The target is p53 and DNA damage-regulated protein 1: MDAVVEHLTEVEEAAEDVLTTKQQIVDLDSKRNKNREALNALKTEMADSEKVKVCFGNMFIKFPKSTTREMIEKDQEQLEKEINDLHKELKAKVNHLNEMQGNPELRGYNLSPLSTGEIKAMNSIFKI

The starting binder is a nanobody of 121 residues: QVQLQESGGGLVQAGGSLRLSCAASGRPLRNLTRGWYRQAPGKERELVATIDKDGVTNYADSVRGRFTIARDNAKNTVYLQMNSLNPEDTAVYYCNANRKLLGGLLKIDYWGQGTQVTVSS

Structure prediction before any mutation:
């Protein structure tokens, strides 16, 4: 019983790592979409001579449209790299979780692989 | 270049009505939130009413039920109908058009020059 609980704890940790990485991708993708919206708005809704108000703390500072566009474009490039890296990490973490669920000790208990949500629910019960 | 021009201000007796208009030129502003702000002498500029691109309105508590904001995208114009006016409504009224991007970190923002509204007792 101690070996099963210890293994389920390790599986739970791997499942939480997968969920965390998935949430990081969702958050960065949302930011990538907001940047795309901002670039489109600057392109279609402002003349090149206009300035954009940019928030710094409690104040707005006017910046040239071109400077603001370039800042957003560089951020977009960085986000693309970060999202791609997280997708690679996610794939590795999912493979690791699947390998842990295929452990022969768990097969002896006649257990089927648990979903990420099921492992989180069991962790709640065990209060780990 | 976008310009906003207010009209319809003036002197009115308490209990009276006025209708302010704000025409925009330069390009259509249908995707921007339009609004009215006011500033009384010695006070900070305060929100009066806004109307977003979907027609959802918001009013300051002090004017709710008395003022109505409406937009006409075909004329690129926003209106403020002001009923049951009282002396506390005396202020310079400014129209505004804005769009917030990146969760408010960027702002496209246009203001009119203002129109005086004076409510005599």
């Amino acid at each position: 019983m101690d070996a099963v609980v210890e293994h389920l704890t390790e599986v739970e940790e791997a499942a939480e790592d997968v969920l965390t990485t998935k949430q990081q991708i969702v958050d960065l993708d949302s930011k990538r979409n907001k940047n795309r919206e901002a670039l489109n708005a600057l392109k279609t809704e402002m003349a090149d001579s206009e300035k954009v108000k940019v928030c710094f703390g409690n104040m707005f500072i006017k910046f040239p449209k071109s400077t603001t566009r370039e800042m957003i474009e560089k951020d977009q490039e960085q986000l693309e790299k970060e999202i791609n890296d997280l997708h690679k990490e996610l794939k590795a973490k999912v493979n690791h979780l699947n390998e842990m669920q295929g452990n022969p000790e768990l097969r002896g208990y006649n257990l089927s692989p648990l979903s990420t949500g099921e492992i989180k629910a069991m962790n709640s019960i065990f209060k780990i | 270049q976008v310009q906003l021009q207010e009209s319809g201000g003036g002197l009115v007796q308490a209990g009276g009505s006025l209708r302010l208009s704000c025409a925009a030129s330069g390009r259509p502003l249908r995707n921007l939130t339009r609004g009215w702000y006011r500033q009384a002498p010695g006070k900070e500029r305060e929100l009066v009413a806004t109307i977003d691109k979907d027609g959802v309105t918001n009013y300051a508590d002090s004017v709710r039920g008395r003022f109505t904001i409406a937009r006409d995208n075909a004329k690129n114009t926003v209106y403020l109908q002001m009923n049951s006016l009282n002396p506390e409504d005396t202020a310079v009224y400014y129209c505004n058009a804005n769009r917030k991007l990146l969760g408010g970190l960027l702002k496209i923002d246009y203001w009119g020059q203002g129109t005086q509204v004076t409510v005599s007792s």

The site combines helical surfaces (around Lys34 to Glu45, and Thr68 to Asp75), a loop from Met46 to Glu50, and strands carrying Val52 to Cys55 and Phe60. The nanobody engages it mainly through CDR3, whose backbone hydrogen bonds to target Lys53 and Cys55, while CDR1 reaches target Glu45. Numbering runs sequentially along each chain and follows no antibody scheme.

All structures and outcomes here are computed predictions about the interface, and none is measured. Each candidate is built on the baseline, the best design so far, and compared with it.

Leu106 to Ile, in the binder's CDR3, performs on a par with the baseline in silico and is not kept. Leucine rests against target Val52, Val54 and Thr68, whereas isoleucine meets Val52 and Ile72. One hydrophobic contact set seems to be traded for another of similar worth.

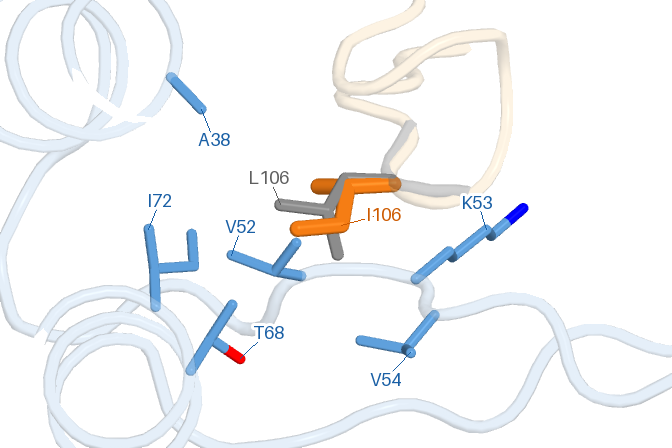
Leu106 to Ile near target Val52, Val54, Thr68 and Ile72, with the old side chain gray, the new one orange and target residues blue. The close-ups each come from a single predicted structure, whose polar contacts are dashed; a bond that most other predictions lack is treated as absent in the text.

Leu105 to Ile with Ile108 to Glu, both in CDR3, underperforms in silico. In the baseline, Leu105 makes a backbone hydrogen bond with target Cys55, and Ile108 lies against target Met46. The candidate cannot be placed reliably. Putting a charge against methionine is plausibly costly, but the two substitutions cannot be judged separately.

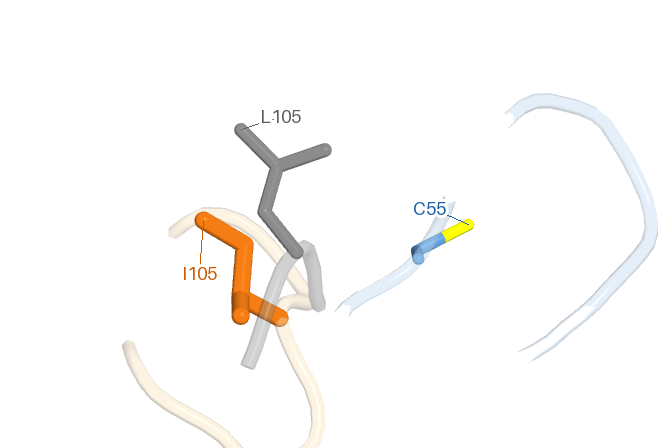
Leu105 to Ile, laid onto the baseline pose, beside target Cys55.

Tyr110 to Phe, at the end of CDR3, outperforms the baseline in silico. The ring still leans on target Glu50, although its hydrogen bond goes with the hydroxyl. Binder Gln1 now contacts Glu50, Val2 forms a backbone hydrogen bond to it, and Arg27 gains target Met46, while binder Arg99 loses its packing on target Glu45. Removing the hydroxyl may let the nanobody's N-terminus settle against the target loop. Phe110 joins the baseline.

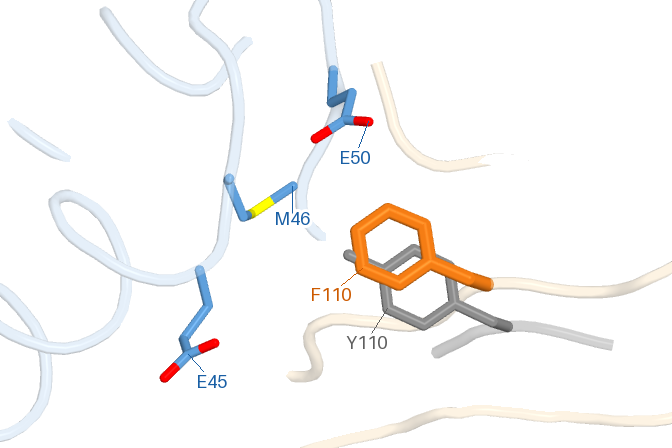
Tyr110 to Phe with target Glu45, Met46 and Glu50.

Leu32 to Thr in CDR1, paired with Phe110 to Trp, underperforms by a wide margin in silico. Threonine loses leucine's hold on target Glu45, and tryptophan only grazes Glu45 and Glu50. The new contacts of binder Gln1, Val2 and Arg27 vanish, though Leu105 gains packing on target Cys55. A side chain too short at 32, one too bulky at 110, or both could be responsible.

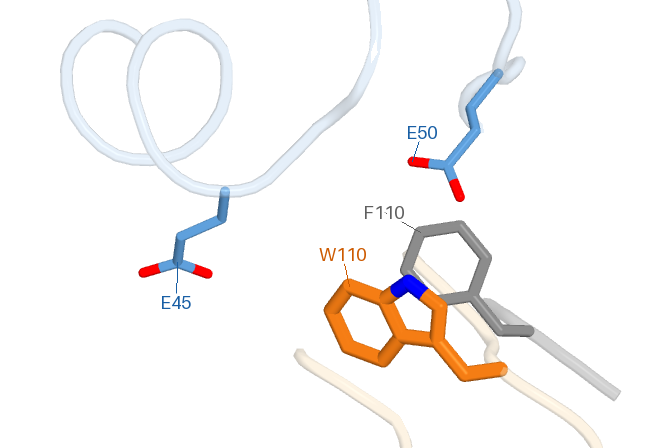
Phe110 to Trp with target Glu45 and Glu50.

With Arg99 to Val and Ile108 to Leu in CDR3, the candidate heavily underperforms in silico. Arg99 forms salt bridges with target Glu37 and Glu45, and Ile108 nestles among target Ala41, Leu42, Glu45 and Met46. No dependable pose emerges for the candidate. Valine cannot supply the charge and leucine branches differently, so either may contribute.

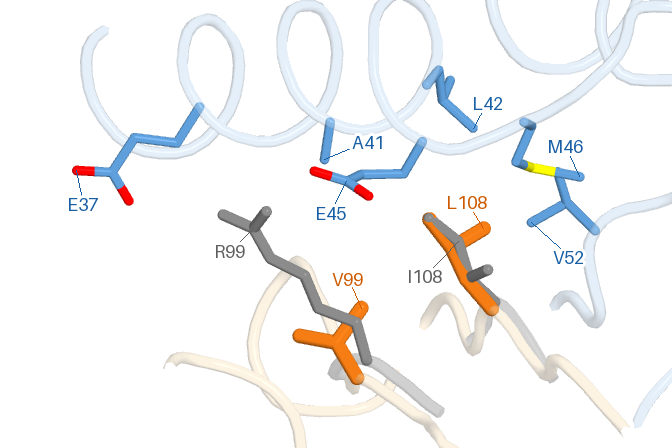
Arg99 to Val and Ile108 to Leu among target Glu37, Ala41, Leu42, Glu45 and Met46.

Pro28 to Arg in CDR1, together with Leu105 to Phe, underperforms the baseline in silico. Position 28 only brushes target Glu45 with either side chain. Phe105 keeps the backbone bond to target Cys55 and adds packing on Val54 and Cys55. These contacts do not explain the decline.

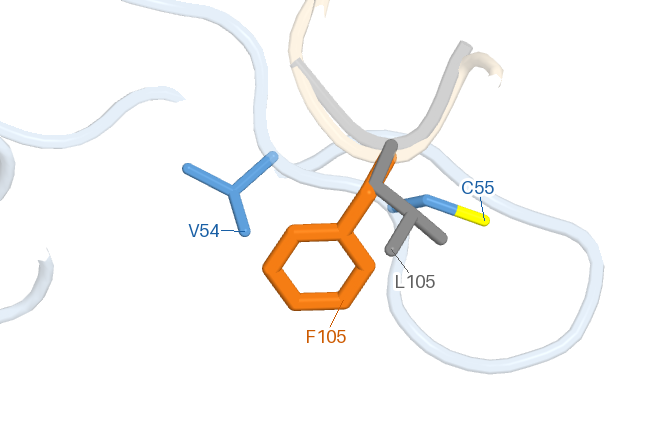
Leu105 to Phe beside target Val54 and Cys55.

Gly104 to Leu plus Leu105 to Tyr, neighbours in CDR3, underperforms sharply in silico. The baseline's Gly104 skims target Cys55 and Phe60, next to the backbone bond made by Leu105. The candidate's placement is uncertain. Glycine may permit a turn that larger residues resist, although the tyrosine could also be at fault.

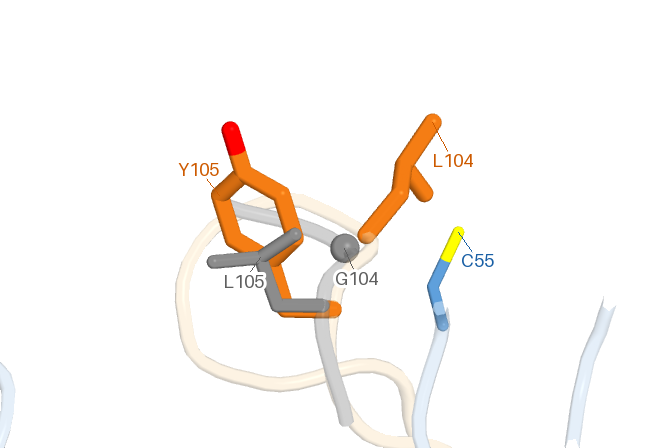
Gly104 to Leu and Leu105 to Tyr near target Cys55.

Phe110 to Ser, on its own, greatly underperforms in silico. The ring that covers target Glu50 gives way to a small polar group, and the complex no longer has a convincing pose. This suggests that the ring's nonpolar surface helps seat the binder.

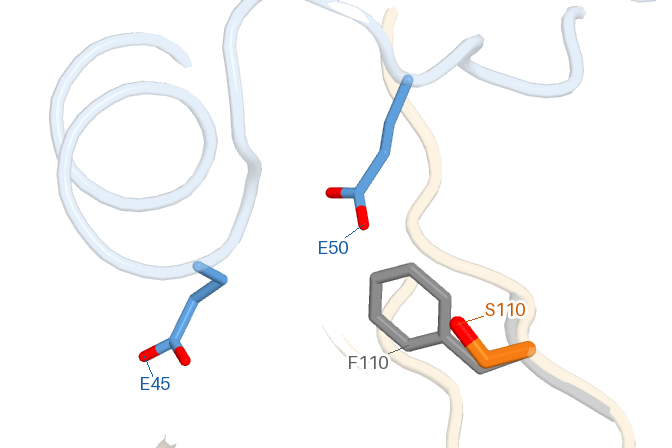
Phe110 to Ser, laid onto the baseline pose, near target Glu45 and Glu50.

Arg99 to Lys with Leu101 to Pro, both in CDR3, strongly underperforms in silico. Lysine keeps the salt bridge to target Glu45 but misses Glu37, and proline keeps target Ala41 but misses Ala38. Binder Leu106 gains target Ala38 and Leu42, while binder Gln1, Leu102 and Ile108 each lose contact with part of the site. The loop appears to shift, perhaps because proline constrains its backbone, though lysine's share is unknown.

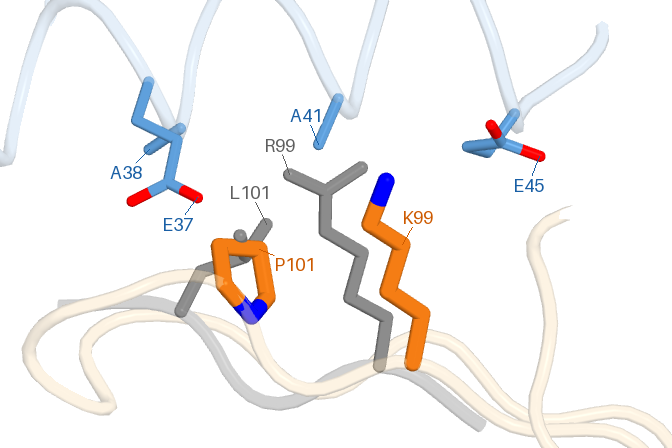
Arg99 to Lys and Leu101 to Pro against target Glu37, Ala38, Ala41 and Glu45.

Combining Gly104 to Thr with Phe110 to Tyr gives a candidate that underperforms severely in silico. It yields no trustworthy pose, so the fate of the baseline's contacts with target Cys55, Phe60 and Glu50 is unclear. Because it undoes the earlier gain at 110, the loss cannot be pinned on replacing glycine.

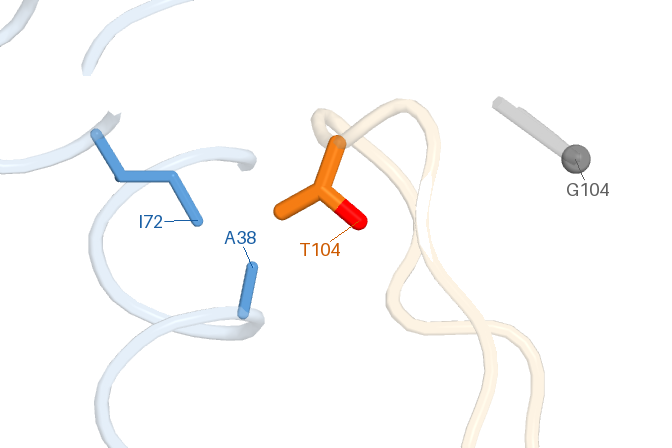
Gly104 to Thr, laid onto the baseline pose, with target Ala38 and Ile72.

Leu105 to Arg with Leu106 to Phe outperforms the baseline in silico. Arg105 preserves the backbone bond to target Cys55 and adds a salt bridge to Asp75. Phe106 covers target Val52, Val54, Thr68 and Ile72, as leucine does in this baseline, and also reaches Met71. Binder Leu101 gains target Leu42 and Leu102 gains Ile72, while Arg99 loses Glu37 and Ile108 loses Ala41. Charge pairing and fuller hydrophobic packing are both plausible contributors, and both substitutions are carried forward.

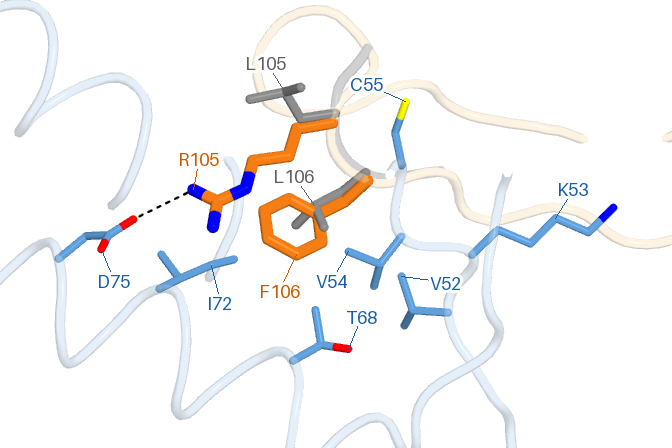
Leu105 to Arg and Leu106 to Phe with target Val52, Val54, Cys55, Thr68, Ile72 and Asp75.

Ile108 to Val underperforms the new baseline by a large margin in silico. Isoleucine fits against target Leu42, Glu45 and Met46, and with valine the binder has no well-defined position. Only one methyl group is removed, which suggests that this spot needs to be closely filled.

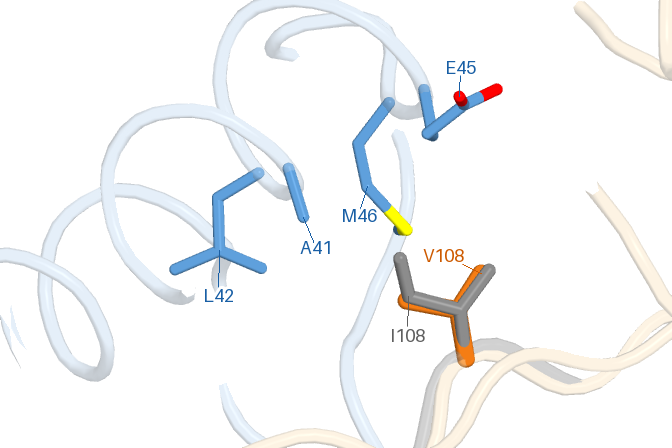
Ile108 to Val, laid onto the baseline pose, near target Ala41, Leu42, Glu45 and Met46.

In silico, Asp109 to Glu in CDR3 underperforms. The salt bridge to target Lys53 survives, but the packing against that lysine goes, as does binder Arg27's contact with target Ala47. The shorter acid probably holds the same charge in a snugger arrangement.

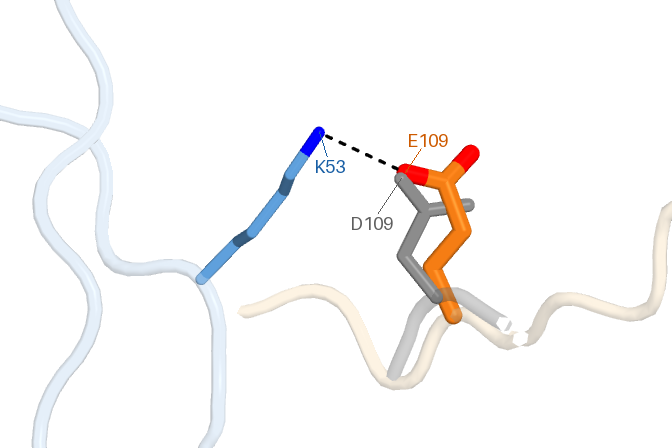
Asp109 to Glu beside target Lys53.

Phe110 to Met underperforms substantially in silico. Methionine hardly reaches target Glu50, and binder Gln1, Arg27 and Ile108 lose target Glu50, Ala47 and Leu42, respectively. Being hydrophobic seems insufficient here, since a flexible chain does not reproduce the flat ring's packing.

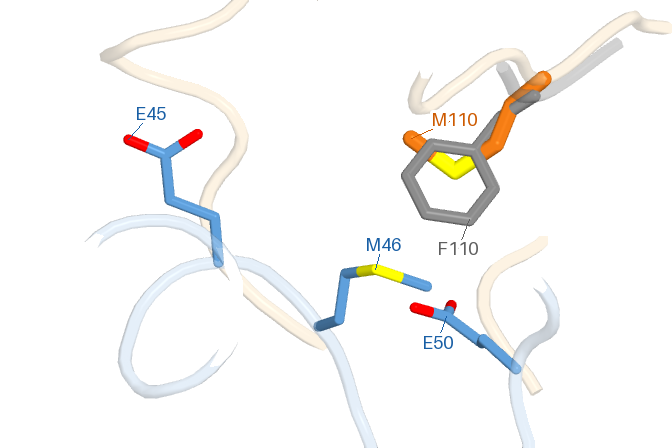
Phe110 to Met with target Glu45, Met46 and Glu50.

Phe110 to Tyr, now tested alone, underperforms by a long way in silico. The hydrogen bond to target Glu50 returns, but binder Gln1 and Val2 let go of Glu50, and Arg27 leaves target Met46. This mirrors the earlier substitution and suggests that one added hydrogen bond can cost more in neighbouring contacts than it brings.

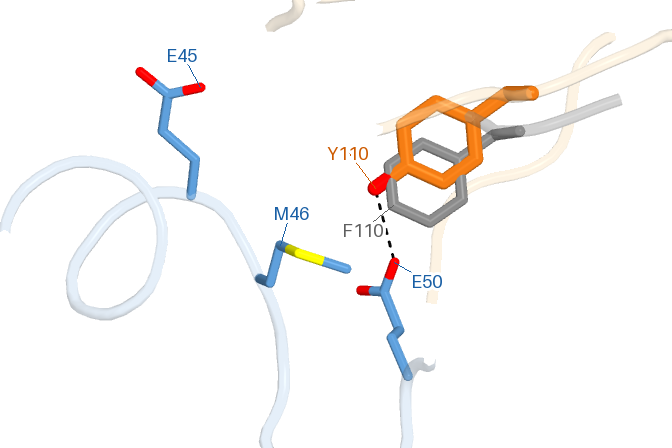
Phe110 to Tyr with target Glu45, Met46 and Glu50.

Leu32 to His, in CDR1, steeply underperforms the baseline in silico. Histidine makes only glancing contact with target Glu45, where leucine packs. Binder Ile108 gains target Val52, but Gln1 and Val2 again lose Glu50 and Arg27 loses Met46. Leucine may help position this whole edge of the interface.

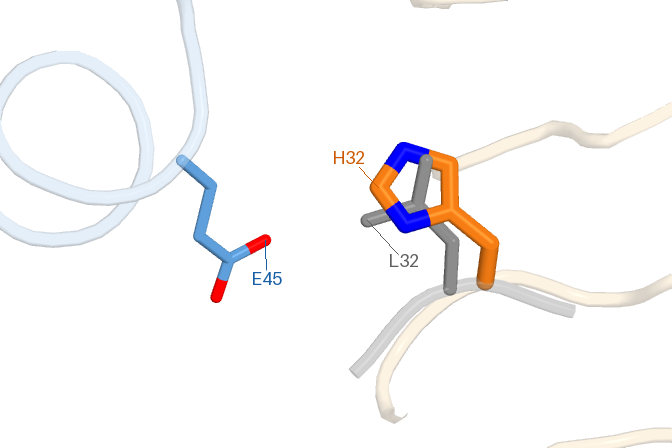
Leu32 to His beside target Glu45.

The best design carries Leu105 to Arg, Leu106 to Phe and Tyr110 to Phe. It far outperforms the start in silico, and its interface is predicted with moderate confidence.

Its sequence is: QVQLQESGGGLVQAGGSLRLSCAASGRPLRNLTRGWYRQAPGKERELVATIDKDGVTNYADSVRGRFTIARDNAKNTVYLQMNSLNPEDTAVYYCNANRKLLGGRFKIDFWGQGTQVTVSS

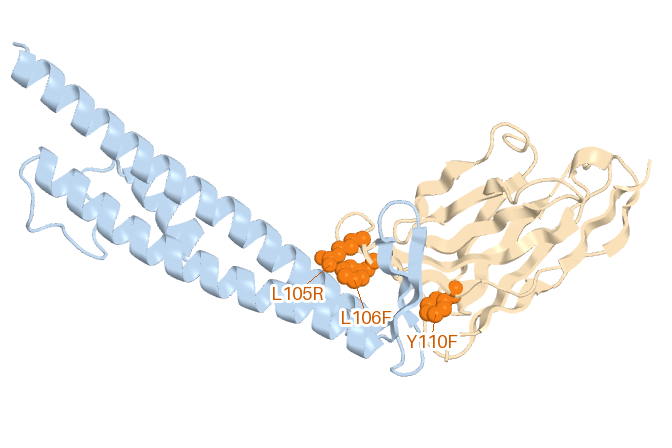
The whole final complex, with the target pale blue, the binder pale orange and the side chains that differ from the start as orange spheres.

For this target, the predictions favor a CDR3 that pairs its backbone with target Cys55 and Lys53 through binder positions 105 and 107, and covers the nearby helices with hydrophobic side chains. The best model has leucines at 101 and 102 around target Ala38, phenylalanine at 106 between the strand and target Met71 and Ile72, and isoleucine at 108 against target Leu42 and Met46. Complementary charges flank this core: binder Arg99 with target Glu45, Arg105 with Asp75, and Asp109 with Lys53. The support for Arg105 and Phe106 applies to them as a pair.

Near the target loop, the predictions favor phenylalanine at 110 and leucine at 32, which accompany the contacts of the binder's N-terminus with target Glu50. They disfavor tyrosine, serine or methionine at 110, histidine at 32, a smaller side chain at 108 and a longer acid at 109. Replacing Pro28, Arg99, Leu101 or Gly104 also looks risky, though each is changed only alongside another substitution.